# Nanobody mutations at the interface with a DUF7662 domain-containing protein

The target is a DUF7662 domain-containing protein from Chloroflexota.

Target sequence: MLMAKYRPLAKFLEDSARTEGTVILSFAQIEDVTGTALPASARAYRSWWGNDSYHVQAVAWRAAGWRVFKVDMGRQVVTFIRAS

Starting nanobody, numbered sequentially along the chain: QVQLQESGGGLVQPGGSLRLSCSASGSTSSIVYSGWYRQALGKQRELVANIFDDGDIYYIDSVKGRFTISRDNAKNMVYLQMNSLKPEDTAVYFCNAGAPSSSRYPGPISYWGQGTQVTVSS

All structures here are computed, and every statement about binding rests on a prediction rather than a measurement.

## CDR2 and the target's strands

Round 1 introduces D53W/Y58F into the starting nanobody, where D53 forms a salt bridge with target R75 and Y58 lies against target F69 and I81. Predicted affinity falls, and the starting design remains the current lead. The mutant cannot be placed reliably on the target. Losing the charge pair, adding a bulky indole or removing the tyrosine hydroxyl could each be responsible.

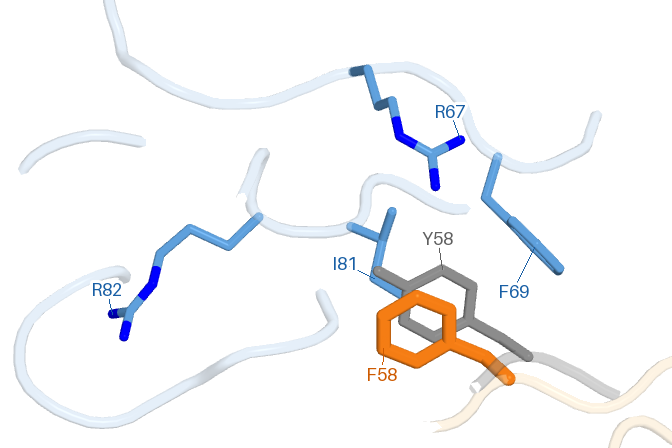
Y58F near target R67, F69, I81 and R82, with the old side chain in gray, the new one in orange and target residues in blue. The close-ups each come from a single predicted structure, whose polar contacts are dashed; only those that persist from model to model count as bonds in the text.

Round 2 tests F52T, replacing a ring that rests on target T22, F69, K70 and T79. Computed binding goes down, and F52 stays. The model finds no dependable arrangement for this complex. A small, polar threonine probably cannot cover the surface that phenylalanine spans between these strands.

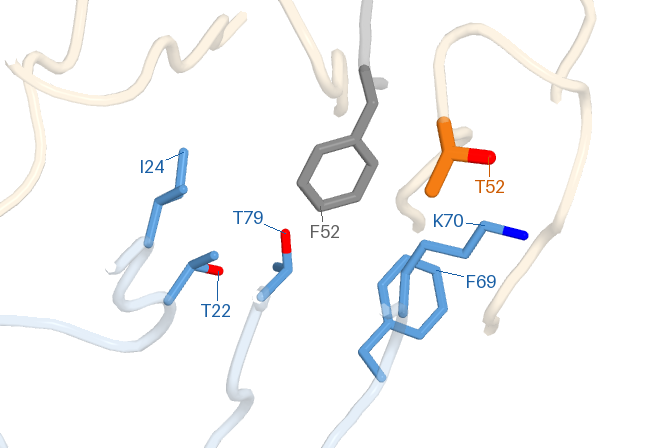
F52T with target T22, I24, F69, K70 and T79.

## CDR3 and the strand around target I24

Round 3 combines P100F/S103G. Binder P100 only grazes target I24 and Q29, and S103 has marginal contact with Q29. The result is a large predicted gain, and this design becomes the current lead. F100 settles against target I24, L25, S26 and Q29, while G103 stays at the fringe, near Q29 and D32. Binder Y33 also gains a hydrogen bond to the backbone of target T22. Burial of the new ring is a plausible cause, but glycine may also help the loop bend, and the two effects are not separated.

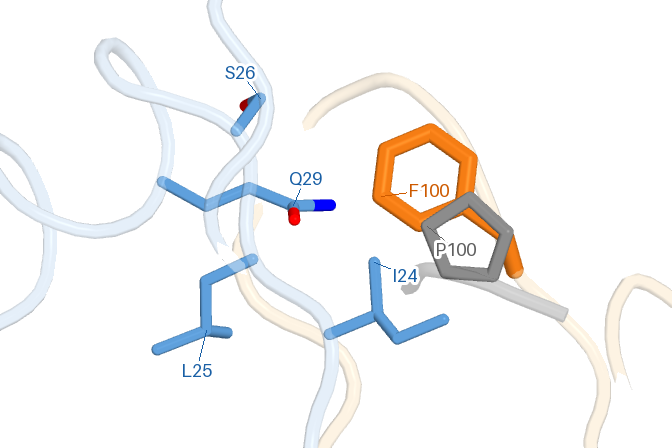
P100F with target I24, L25, S26 and Q29.

In round 4, P108N replaces a proline that leans on target E20 in the current lead. Predicted affinity rises, and N108 is carried forward. The asparagine hydrogen-bonds to the backbone of target T22 and I24. Proline has no hydrogen-bond donor, so the gain likely comes from satisfying polar groups along this target strand.

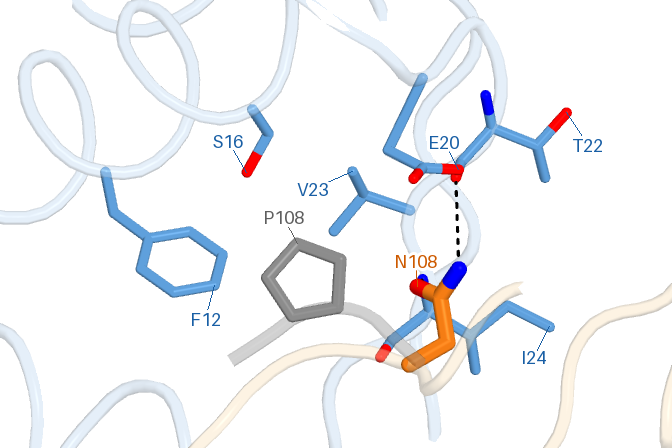
P108N with target F12, S16, E20, T22, V23 and I24.

Round 5 applies D56S/N108T. Binder D56 lies against target K70 and forms a salt bridge with it, and N108 has the backbone bonds just described. The pair brings a predicted loss and is dropped. S56 keeps a hydrogen bond to K70. T108 contacts target I24 and bonds to its backbone, partly through its own main chain, but no longer bonds to T22. Either the lost charge pair or the altered fit along the strand could account for the decline.

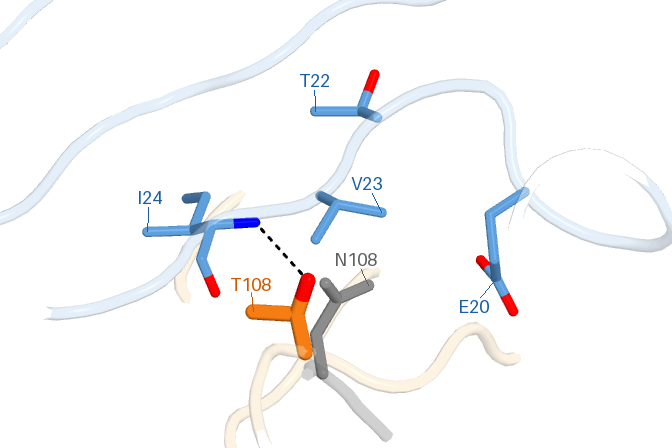
N108T with target E20, T22, V23 and I24.

## Aromatic and polar contacts across CDR2 and CDR3

Round 6 makes three CDR2 mutations, N50G/F52Y/Y58R. Binder N50 hydrogen-bonds to target T22, F52 covers target T22, I24, F69, K70 and T79, and Y58 meets target F69 and I81. Computed binding drops steeply, so the current lead stands. No trustworthy complex emerges. The mutations remove a hydrogen-bonding side chain, add a hydroxyl to a closely surrounded ring and put a charge against nonpolar residues, and any of these might disrupt the site.

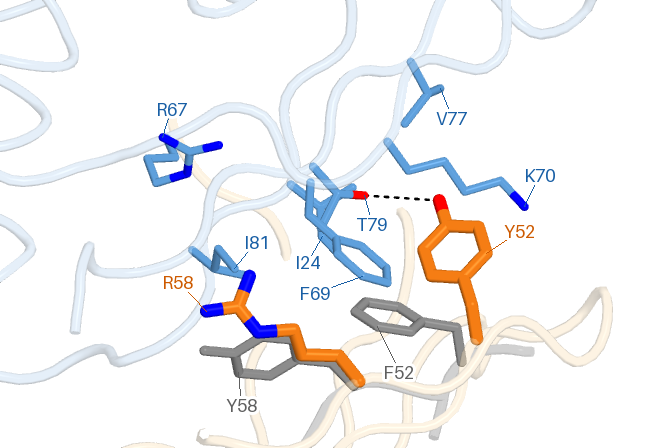
F52Y and Y58R with target I24, R67, F69, K70, V77, T79 and I81.

Round 7 tests D54Q/F100Y/S110L. In the current lead, D54 pairs with the charge of target K70, F100 sits on target I24 and V77, and S110 hydrogen-bonds to target E20. A large predicted loss follows, and none of the three is kept. Q54 turns to target D72 and R75, hydrogen-bonding to the former, while Y100 retains the contacts of phenylalanine. L110 touches E20 without bonding to it, and binder L47 loses contact with target I81. The missing polar links to K70 and E20 are likely contributors, although a cost from the tyrosine hydroxyl cannot be excluded.

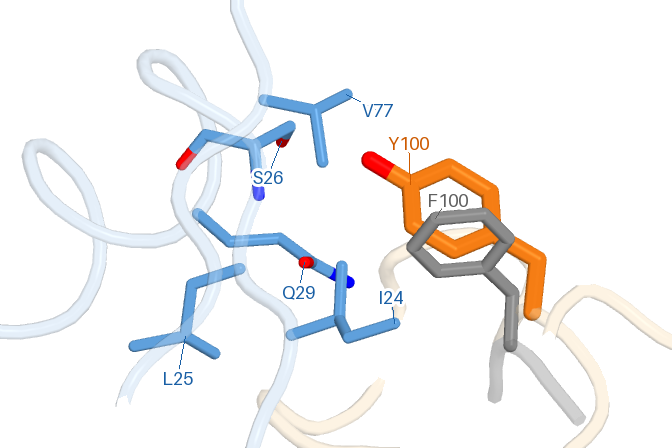
F100Y with target I24, L25, S26, Q29 and V77.

Round 8 brings together Y58W/Y105T/P106Q. Binder Y58 rests on target F69 and I81, Y105 only brushes target Q29, and P106 contacts target F12, Q29 and V33. Computed binding goes up, making this triple mutant the current lead. W58 covers the same partners as tyrosine, T105 sits loosely near target F12 and D32, and Q106 forms a main-chain hydrogen bond to Q29. Binder D56 gains contact with F69, while L47 loses contact with I81. A broader ring or a rearranged CDR3 could explain the gain, and this round alone cannot distinguish them.

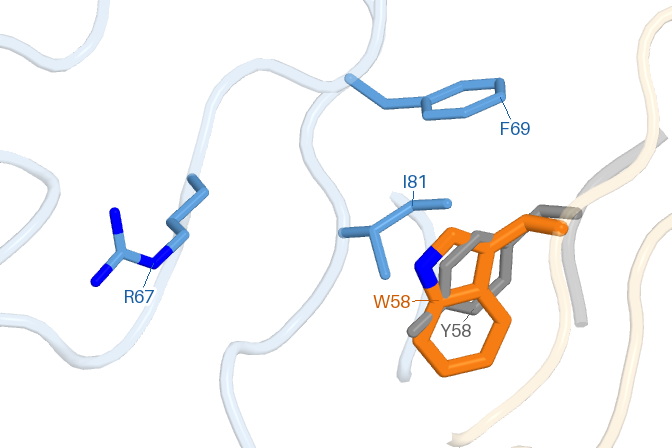
Y58W with target R67, F69 and I81.

## CDR2 near target F69 and K70, and the middle of CDR3

Round 9 makes the reversion W58Y, changing only the ring that faces target F69 and I81. Predicted affinity falls, and tryptophan is retained. Tyrosine reaches the same residues, so the indole probably covers this nonpolar patch more fully. The comparison supports a contribution from W58 in round 8, but leaves the roles of T105 and Q106 open.

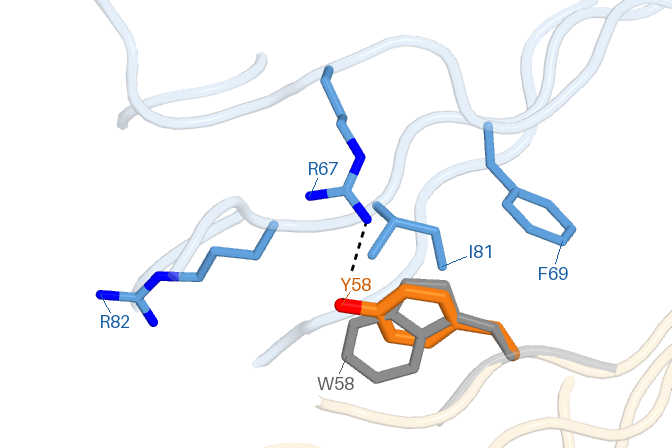
W58Y with target R67, F69, I81 and R82.

Round 10 tests D56S alone. The aspartate touches target F69 and forms a salt bridge with target K70. Computed binding is essentially unchanged, and the current lead keeps D56. Serine preserves the F69 contact and hydrogen-bonds to K70, which apparently suffices while binder D54 supplies a negative charge nearby. This points to N108T as the likelier cause of the loss in round 5, though the surrounding sequence has since changed.

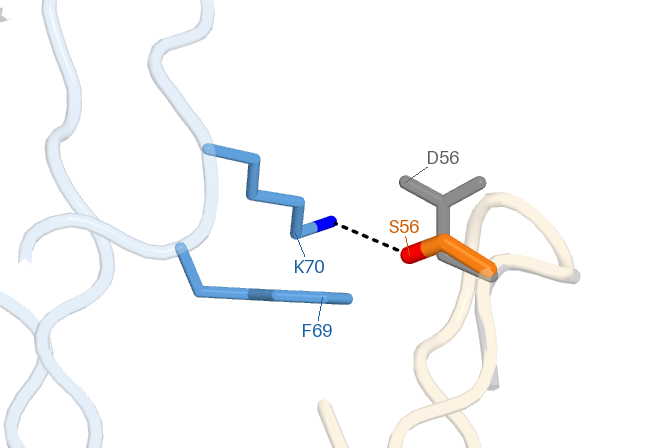
D56S with target F69 and K70.

In round 11, G103E adds a side chain to a binder residue that now hydrogen-bonds to target Q29 through its backbone. Predicted affinity holds about steady, and G103 stays. E103 makes the same backbone bond, which suggests that the side chain matters little here. Binder N108 loses its bond to the backbone of target T22 with no evident net cost.

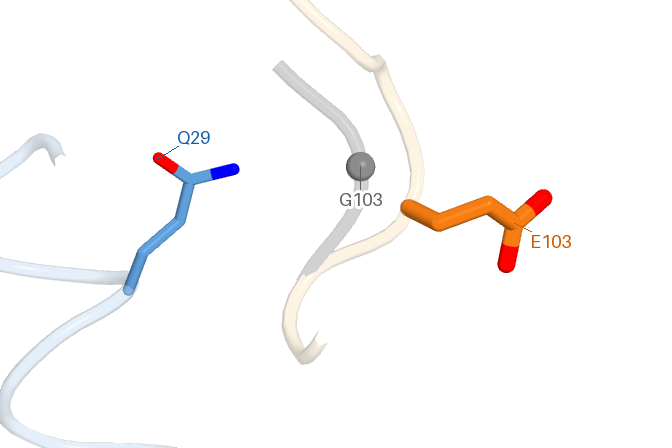
G103E with target Q29.

Round 12 introduces I57K at a binder position that has only glancing contact with target F69. The outcome is a predicted loss, and isoleucine is kept. K57 is just as peripheral, so the contacts do not explain the result.

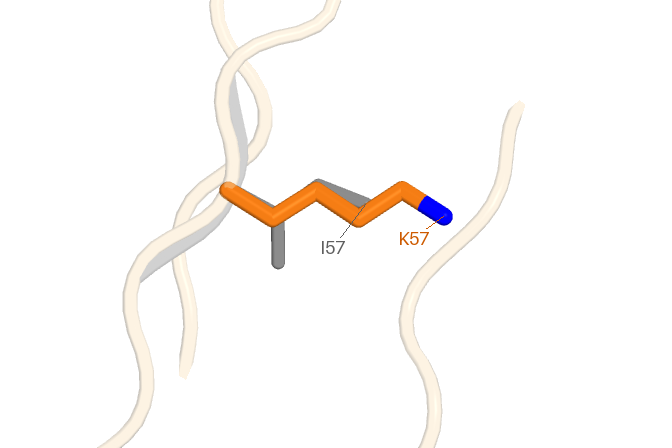
I57K, with no target residue close enough to be drawn.

Round 13 tests D54S at the other binder aspartate that forms a salt bridge with target K70. Computed binding goes down, leaving the current lead in place. S54 hydrogen-bonds to K70, and binder Q106 gains contact with target F12, but these evidently do not compensate. Together with round 7, this suggests that the negative charge matters at position 54, whereas serine is tolerated at position 56.

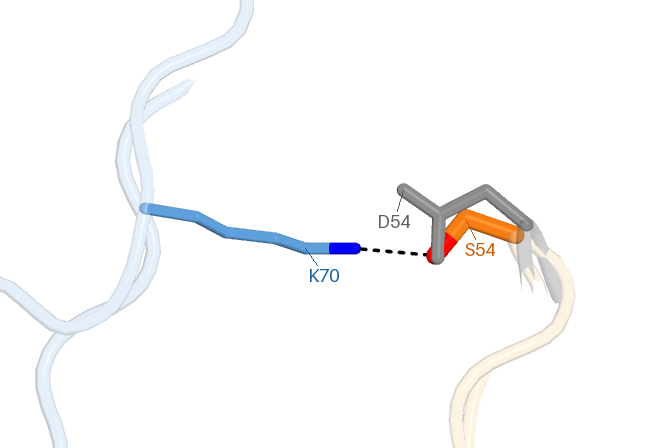
D54S with target K70.

## CDR1 and CDR3 around target T22 to Q29

Round 14 makes the mutation N108I. The asparagine bonds to the backbone of target T22 and I24 and lies alongside target V23. Predicted affinity falls sharply, and N108 is retained. The mutant's position on the target is too uncertain to assign contacts. Isoleucine has no side-chain groups for hydrogen bonding and, like threonine, branches close to the main chain, so both polarity and shape probably favor asparagine.

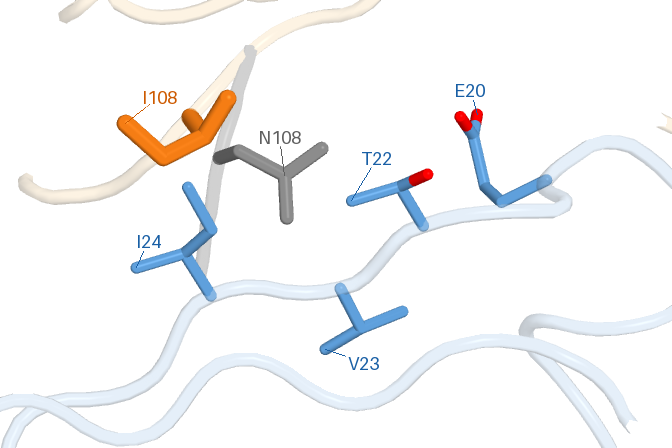
N108I with target E20, T22, V23 and I24.

Round 15 applies Y33A in CDR1, where the tyrosine covers target T22 and I24. This gives a predicted loss and is not adopted. A33 scarcely reaches I24, and binder N108 loses its bond to the T22 backbone. Because that bond also disappears in round 11 without a clear penalty, the missing aromatic surface is the likelier explanation.

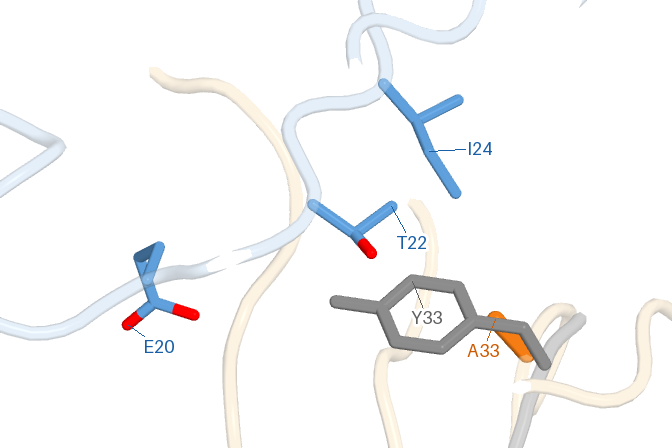
Y33A with target E20, T22 and I24.

Round 16 combines Y33R/F100P/N108T. Binder Y33 rests on target T22 and I24, F100 on target I24, S26, Q29 and V77, and N108 bonds to the target's T22 and I24 backbone beside V23. Computed binding goes down by a wide margin, and the current lead is unchanged. The prediction yields no reliable binding geometry. All three original residues meet I24, so replacing them together plausibly dismantles that part of the interface, although the individual costs are unknown.

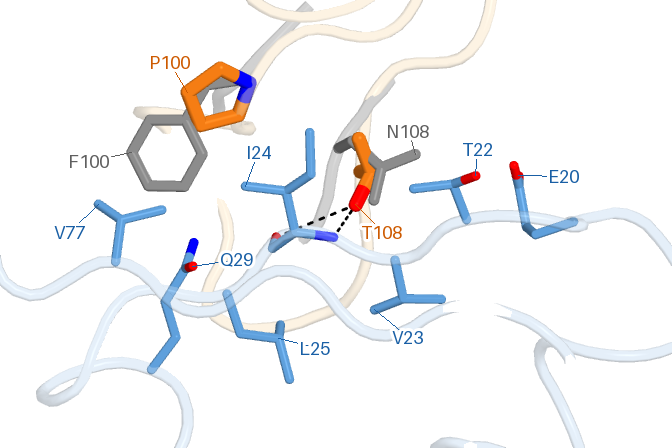
N108T and F100P with target E20, T22, V23, I24, L25, Q29 and V77.

Round 17 tests S102R at a binder serine that makes only faint contact with target Q29. Predicted affinity rises, and the mutant becomes the current lead. R102 hydrogen-bonds to the backbone of target R75. Its long side chain likely reaches a carbonyl that serine cannot, adding an attachment at the edge of the site.

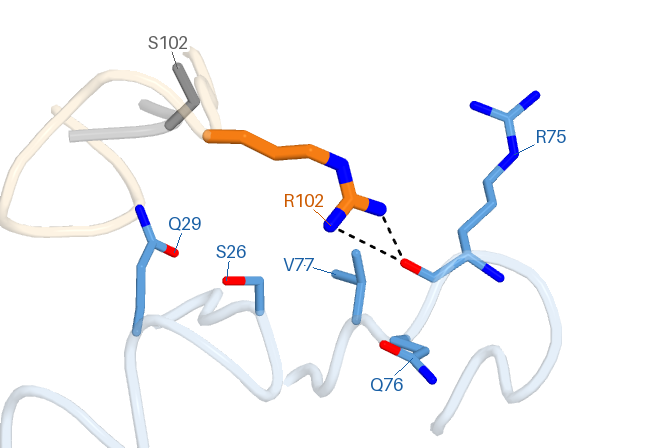
S102R with target S26, Q29, R75, Q76 and V77.

## The resulting complex

The best design overall is the lead from round 17, which carries Y58W/P100F/S102R/S103G/Y105T/P106Q/P108N. Its predicted affinity is far above that of the starting nanobody, and its interface is modelled with confidence.

Final nanobody: QVQLQESGGGLVQPGGSLRLSCSASGSTSSIVYSGWYRQALGKQRELVANIFDDGDIWYIDSVKGRFTISRDNAKNMVYLQMNSLKPEDTAVYFCNAGAFSRGRTQGNISYWGQGTQVTVSS

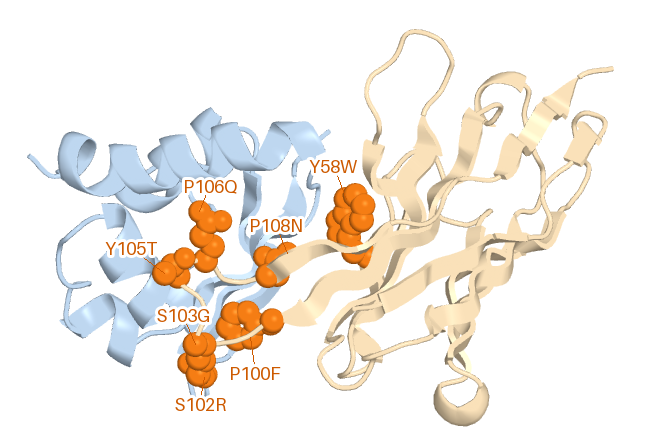
The whole final complex, with the target in pale blue, the binder in pale orange and side chains that differ from the start as orange spheres.

## What this target wants from a binder

The predictions favor aromatic side chains over the target's strands. Binder Y33 covers target T22 and I24, F52 spans target T22, F69, K70, T79 and I81, and W58 suits target F69 and I81 better than tyrosine does. Binder F100 lies on target I24, L25 and V77, although it is never tested alone.

Among polar residues, the predictions favor asparagine at binder position 108 for the backbone of target T22 and I24, aspartate at 54 for target K70, and arginine at 102 for the backbone of target R75. Binder N50 and S110 hydrogen-bond to target T22 and E20, respectively, and are reasonable to preserve, but they are changed only alongside other residues. Framework residues Y37 and L47 meet target G21 and remain untested. Position 56 tolerates serine, and position 103 tolerates glutamate.

The predictions argue against shrinking the rings at binder positions 33, 52 and 58, removing the charge at 54, and placing lysine at 57. At position 108 they disfavor proline, isoleucine and probably threonine.